Researcher: The target is fructosamine-3-kinase from Aneurinibacillus migulanus.

Target sequence: MPDFVYEHLKEHDIVAEHSISGGDICEAMTVLVDGERCFLKWRADAPPRFFTWESEGLITLKNAHNTKQTGIHVPEVKQVGEKFLLLEWMEPGSKTATTAEVLGQGLALQHQCVASVFGQKDDGFIGRLTQPKGQDEDWASLYATKRLAPFLSFGDSLWPCQRLQRLETLCVRINDLLDHKPLPSLLHGDLWSGNWMVVQTANGIVPALIDPAVSYGDREQDLAMTELFGGFPSSFYNAYNEVYPIDHAGYEERRPLYQLYYLLVHLALFGESYGTSVDQILKHYVE

Starting minibinder sequence: MNFTPEEEAELKKEAIKAAREALRRHEFESEEEEERTAELLEYLAEKGDPRAGRYYQILLRFFR

Predicted starting complex, target first:
């Protein structure tokens, strides 16, 4: 356990327990803080506000799920530092059709929490990449300028010229592709199957959401991410659609466009193994 | 603005690089850089440069 954690929490009795295989970004372990088991994650090279922004997102999600009484659990933030996040420890349970139904219904209710504008007030993060701040009443403009266009700089001199030109063209044409006038829904922002789990609570076994990249946007963006790498059962989608029905035909047309953001993130972080998928989506929309 | 073809090529490279960096940072280094970049891209777009035109359109959305 790093010295900066001990120094930040020096008024507490802290005992390191077990390392946990974290994601690609942070180290993780269980710790006892004044005898209470907690989940500690840290990153020695964390940029400013890295954990503060995640903490704010968890608090926002927790408040929404409490207000809507969704049955989805969001871990309590115990402490936040510049280079660490201390969370409630959650006892794992087993995923079932029932927990997937609660997750689907609860996500639909979360998406009914609507802001006045799209986007986010502060710079955030998706993995180790910046997710830019910005607020806009026009979803198409926000998505193009704050989610897609930043990758034009990243790809400069690294990507095939054709990929860059296709992404430029897509950004120019975005209004023709995102003309359905969505509401600014509260998004999880990184909802792949590794970012939900089932937990045991005093009130029973419930689904939980972790590792968000919260912003306000088209709810279809969260749904598109659930489909990108699989792992969500039909009971989840059926339960979601019962609470907040989607335009299935329109969603199918837009789904690859929303998956494109996450594939660009993976391309930037992990390299050209994601390049073919990015190029196929770009070609589909601009050719 | 009136430039030679050689001057236009160098200004295009400079303007596109400045635009990409501003998109990465979500801001320009200064208001002067923003104004100059937008003016150069608009000028080049009016001369028929399609890439300058695309960046001009992207910047209009970004800073509107």
């Amino acid at each position: 356990m790093p010295d900066f954690v001990y120094e930040h929490l020096k008024e507490h009795d802290i005992v390191a327990e077990h390392s946990i295989s974290g994601g690609d970004i942070c180290e993780a372990m269980t710790v006892l803080v004044d005898g209470e088991r907690c989940f500690l994650k840290w990153r020695a090279d964390a940029p400013p506000r890295f954990f503060t922004w995640e903490s704010e997102g968890l608090i926002t999600l927790k408040n929404a799920h409490n207000t809507k009484q969704t049955g989805i659990h969001v871990p309590e933030v115990k402490q936040v530092g510049e280079k660490f996040l201390l969370l409630e420890w959650m006892e794992p349970g087993s995923k079932t059709a029932t927990t997937a139904e609660v997750l689907g219904q609860g996500l639909a209710l979360q998406h009914q929490c609507v802001a006045s504008v799209f986007g986010q007030k502060d710079d955030g993060f998706i993995g180790r990449l910046t997710q830019p701040k910005g607020q806009d009443e026009d979803w198409a403009s926000l998505y193009a300028t704050k989610r897609l266009a930043p990758f034009l700089s990243f790809g400069d001199s690294l990507w095939p010229c054709q990929r860059l030109q296709r992404l430029e063209t897509l950004c120019v044409r975005i209004n023709d592709l995102l003309d359905h006038k969505p509401l600014p829904s509260l998004l999880h922002g990184d909802l792949w199957s590794g970012n939900w789990m089932v937990v045991q609570t005093a009130n029973g076994i419930v689904p939980a959401l972790i590792d968000p990249a919260v912003s306000y946007g088209d709810r279809e963006q969260d749904l598109a991410m659930t489909e990108l790498f699989g792992g969500f059962p039909s009971s989840f989608y059926n339960a979601y659609n019962e609470v907040y029905p989607i335009d299935h035909a329109g969603y199918e047309e837009r789904r690859p466009l929303y998956q494109l953001y996450y594939l660009l993130v993976h391309l930037a972080l992990f390299g050209e193994s994601y390049g073919t998928s990015v190029d196929q989506i770009l070609k589909h929309y601009v050719e | 603005m009136n430039f030679t073809p050689e001057e236009e090529a160098e200004l295009k490279k400079e303007a596109i690089k400045a635009a990409r960096e501003a998109l990465r940072r979500h801001e320009f280094e200064s208001e002067e850089e923003e104004e100059r970049t937008a003016e150069l891209l608009e000028y080049l777009a009016e001369k028929g440069d399609p890439r300058a035109g695309r960046y001009y359109q992207i910047l209009l959305r970004f800073f509107r």

Modeller: All the structures and binding effects we discuss are computed predictions, not experimental measurements.

Researcher: The first design changes F to A at position 62, in the binder's third helix, where the phenylalanine rests against the target's T145 and K146. What happens?

Modeller: It is predicted to bind far better than the start and becomes the baseline. A62 still touches T145 but no longer reaches K146, and the binder's I58 gains contact with the target's E168. The ring probably crowds this spot, whereas a methyl group lets the helix settle against the target.

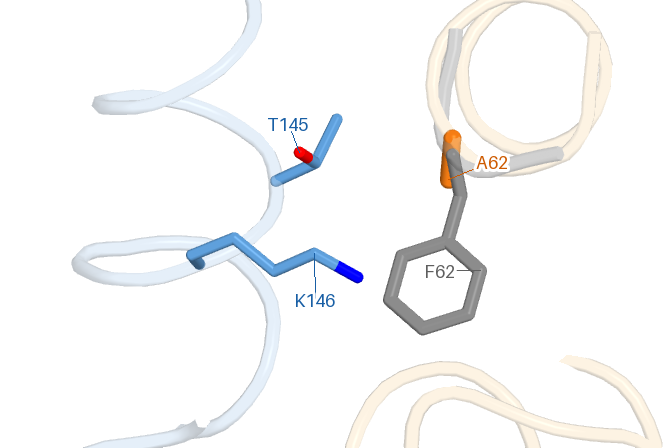
F to A at binder position 62 beside target T145 and K146, with the old side chain gray, the new one orange and target residues blue. Here and below, any dashes link polar atoms that lie close in one sampled model; the text goes by what most predictions agree on, which may be fewer bonds.

Researcher: What about A to V at position 62, where the alanine touches the target's T145?

Modeller: Predicted affinity is far lower, so alanine stays. The valine design has no reliable bound arrangement. Size alone is an incomplete explanation, since the larger phenylalanine can be placed here. Valine branches right next to the backbone, which may be awkward in a close contact and is also less favorable in a helix.

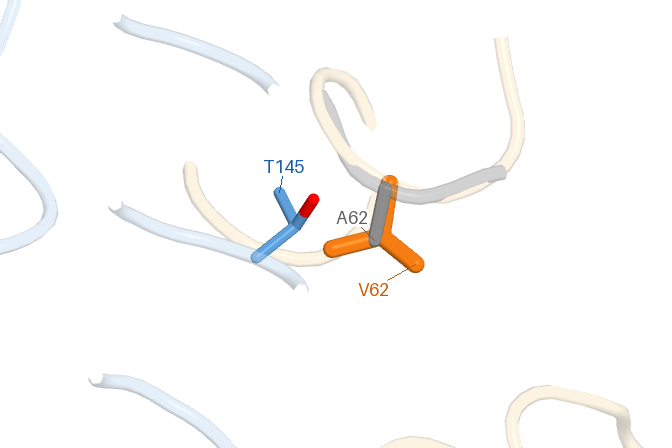
A to V at binder position 62, with target T145.

Researcher: In the binder's first helix, R20 lies against the target's L152, S153 and D156 and forms salt bridges with D156 and E168. How does R to Y at position 20 fare?

Modeller: It is far inferior by the score, and the baseline stands. Its placement on the target is uncertain, so I cannot describe new contacts. Tyrosine removes the positive charge and replaces a flexible chain with a rigid ring, which may fit this surface poorly.

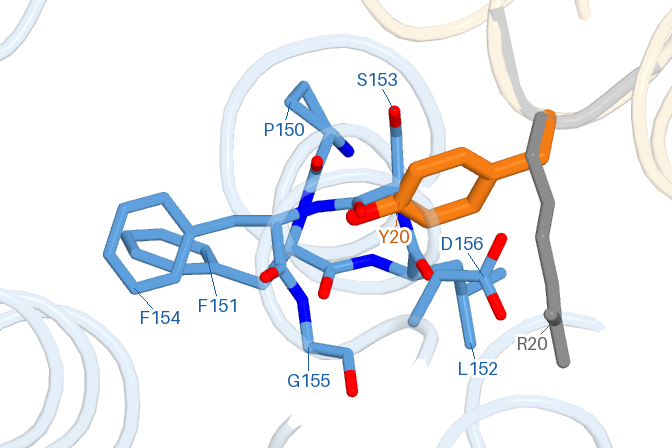
R to Y at binder position 20, overlaid on the baseline pose near target L152, S153 and D156.

Researcher: And R to Y at position 51? This arginine in the binder's third helix leans on the target's E168 and makes a salt bridge to it.

Modeller: The modelled interaction gets much weaker, so R51 is retained. No dependable pose emerges. A neutral ring cannot replace the charge pairing with E168, which is a plausible cause, though its shape may matter too.

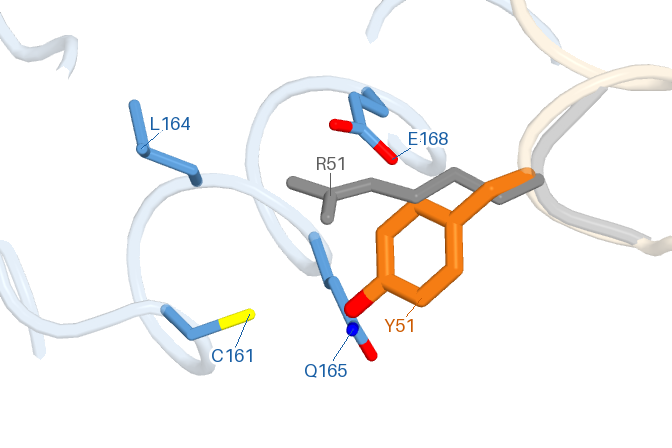
R to Y at binder position 51, overlaid on the baseline pose near target L164, Q165 and E168.

Researcher: The next design combines L to Q at position 23 with Q to N at position 57. The binder's L23, in the first helix, touches the target's A149, while its Q57, in the third, touches the target's V172.

Modeller: The pair is predicted to bind far worse, and neither edit is kept. The binder cannot be placed with confidence. I suspect that a polar amide is a poor substitute for leucine against the methyl group of A149. However, asparagine is shorter than glutamine and less suited to helices, so either edit could contribute.

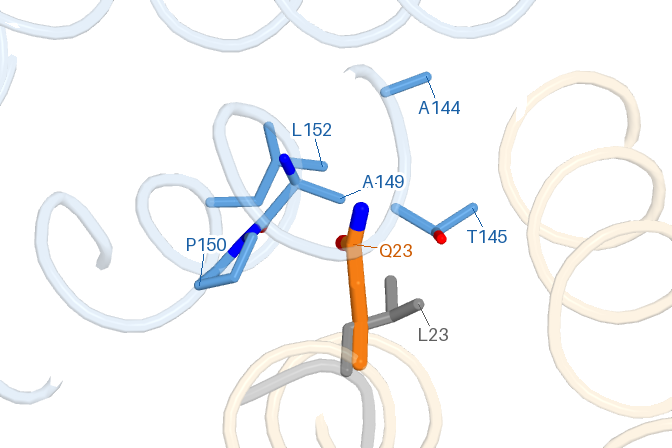
L to Q at binder position 23, overlaid on the baseline pose near target A149, P150 and L152.

Researcher: Suppose the only edit is Q to E at position 57, again at that contact with the target's V172?

Modeller: Predicted affinity is about the same, and the baseline keeps Q57. The glutamate also touches V172. The side chains have nearly the same length and shape, which suggests that this contact is indifferent to the added charge.

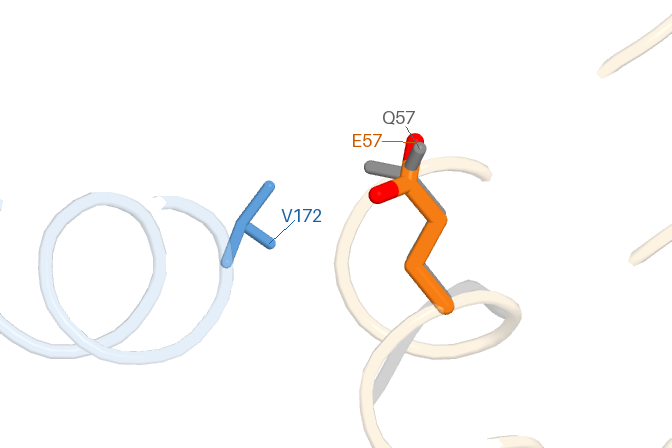
Q to E at binder position 57, with target V172.

Researcher: Now take R to I at position 20 together with Y to L at position 55. The binder's R20 has its salt bridges to the target's D156 and E168. Its Y55, in the third helix, touches the target's L152 and E168 and hydrogen bonds to E168.

Modeller: This design is predicted to bind better, and both edits enter the baseline. I20 still covers the target's L152, S153 and D156, without the salt bridges. L55 keeps contact with E168 but gives up the hydrogen bond and L152. Compact nonpolar side chains may fit well enough to outweigh those losses, though neither edit can be credited alone. Since position 20 can do without a charge here, the earlier tyrosine's trouble may lie more in its shape.

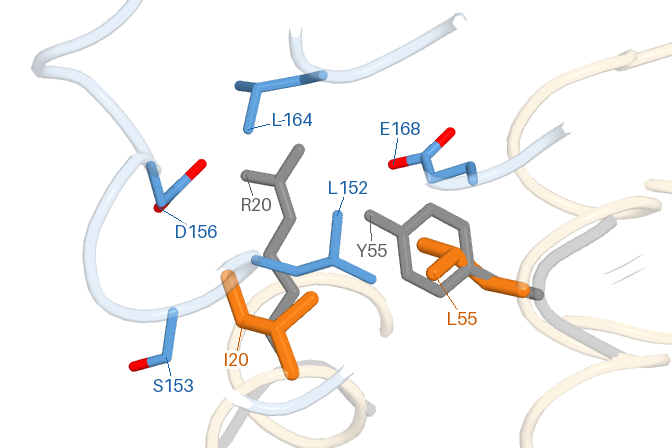
R to I at binder position 20 and Y to L at position 55, with target L152, S153, D156 and E168.

Researcher: The binder's H26 sits in the loop after the first helix, against the target's K133. What does H to G at position 26 do?

Modeller: The modelled interaction gets stronger, and G26 is carried forward. The glycine only grazes the target's K146, so the contacts do not explain the gain. Its backbone freedom might let the loop turn with less strain.

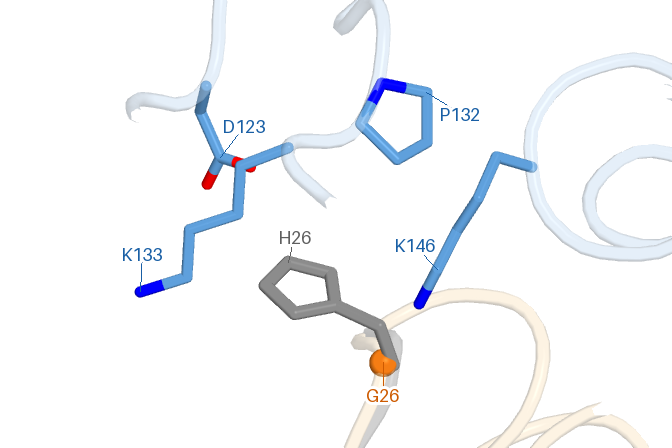
H to G at binder position 26, with target P132, K133 and K146.

Researcher: Back at the binder's R51 and its salt bridge to the target's E168, how about R to W at position 51?

Modeller: That is far inferior to the baseline by the score, so arginine stays. As with tyrosine, the bound arrangement is unresolved. Both aromatic replacements point toward a need for a flexible, positively charged side chain beside E168, although they do not separate charge from shape.

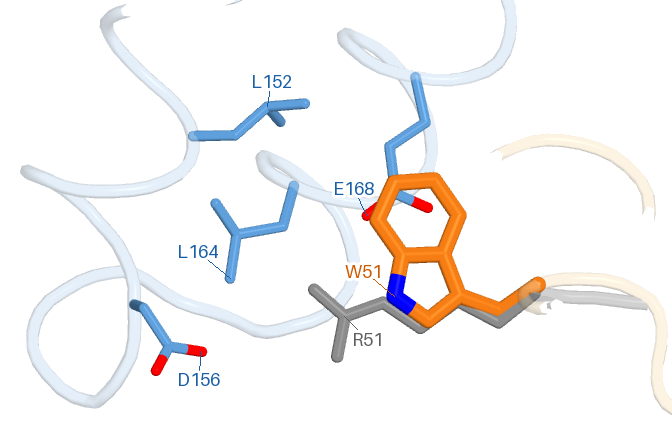
R to W at binder position 51, overlaid on the baseline pose near target L152, D156, L164 and E168.

Researcher: What follows from L to W at position 23, where the binder's leucine meets the target's A149?

Modeller: Predicted affinity is much lower, and the edit is dropped. W23 touches both A149 and L152 of the target. Elsewhere, the backbone of binder G26 gains a hydrogen bond to target K146, binder E27 a salt bridge to target K133, and binder R61 a hydrogen bond to the backbone of target C171. Meanwhile, binder I58 loses contact with target V172. The bulky ring may shift the binder out of its preferred fit, and the added contacts apparently do not compensate.

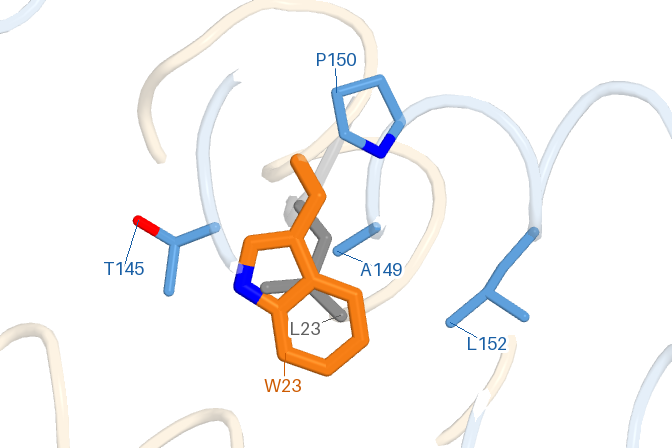
L to W at binder position 23, with target T145, A149, P150 and L152.

Researcher: In the baseline, I58 on the binder's third helix nestles against the target's E168, C171 and V172. What about I to Y at position 58?

Modeller: It is predicted to bind far worse, so I58 remains. There is no trustworthy pose to inspect. A long ring with a polar tip is probably hard to accommodate where a compact hydrocarbon meets the target's helix.

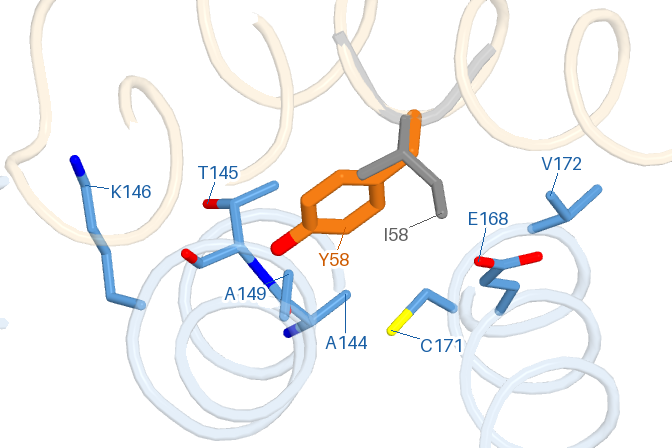
I to Y at binder position 58, overlaid on the baseline pose near target E168, C171 and V172.

Researcher: And L to A at position 23, shortening the side chain that touches the target's A149?

Modeller: The modelled interaction becomes much weaker, and leucine is kept. The binder finds no well-defined placement. Alanine is probably too short to fill the space. Taken with tryptophan and, less cleanly, glutamine, this suggests that the position needs a medium-sized nonpolar side chain.

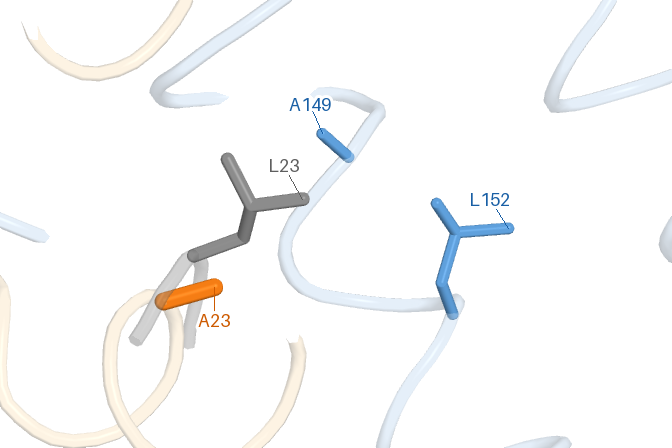
L to A at binder position 23, overlaid on the baseline pose near target A149 and L152.

Researcher: E21, in the binder's first helix, hydrogen bonds to the target's S153. How does E to R at position 21 compare?

Modeller: It is roughly level by the score, so the baseline keeps E21. The arginine makes no consistent contact with the target. Losing the hydrogen bond and reversing the charge with so little effect suggests that this position contributes little.

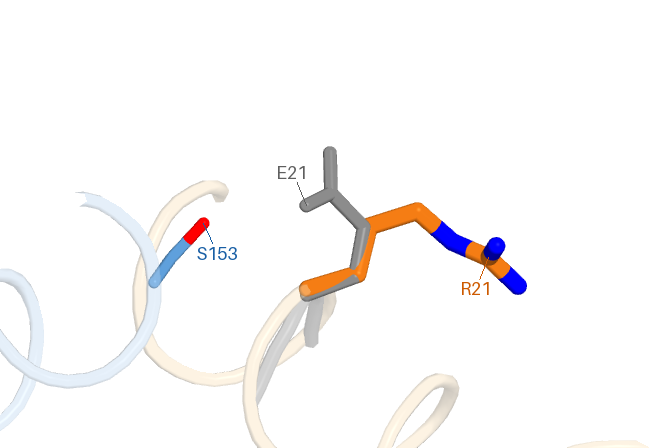
E to R at binder position 21, with target S153.

Researcher: What about I to L at position 58, where the isoleucine contacts the target's E168, C171 and V172?

Modeller: Predicted affinity is lower, though the drop is smaller than with tyrosine, and isoleucine stays. L58 retains C171 and V172 but loses E168. The binder's R61 gains a hydrogen bond to the backbone of target C171, while losing its contact with target I174 and its hydrogen bond to target N175. Leucine and isoleucine are the same size, so the location of the branch probably matters to the fit.

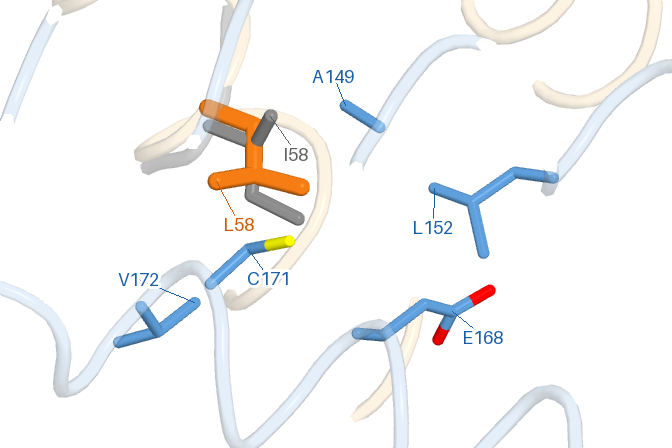
I to L at binder position 58, with target E168, C171 and V172.

Researcher: Which design ranks highest overall?

Modeller: The one carrying R to I at position 20, H to G at position 26, Y to L at position 55 and F to A at position 62. It is predicted to bind far better than the start, and its interface is modelled with confidence.

Final sequence: MNFTPEEEAELKKEAIKAAIEALRRGEFESEEEEERTAELLEYLAEKGDPRAGRLYQILLRAFR

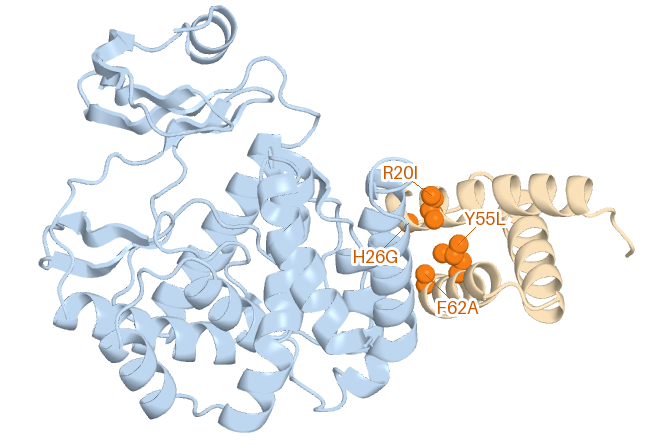
The final complex, with the target pale blue, the binder pale orange and the side chains that differ from the start as orange spheres.

Researcher: What does this target want from a binder?

Modeller: The predictions favor closely fitting nonpolar side chains, with positive charge beside the target's E168. On the binder's first helix, that means leucine at 23 against target A149. On the third, it means isoleucine at 58 against target E168, C171 and V172, alanine at 62 against target T145, and arginine at 51 paired with E168. Isoleucine at 20 and leucine at 55 are favored as a pair, and glycine suits the loop at 26.

The binder's R54, R61 and R64 add modelled polar contacts with the target's E168, N175 and D136, respectively, though no edit tests their importance. Binder positions 21 and 57 tolerate the charge changes tried.

The predictions argue against tyrosine at 20 or 58, aromatic rings at 51, phenylalanine or valine at 62, and much larger or smaller side chains at 23. At 58, even leucine carries a predicted cost.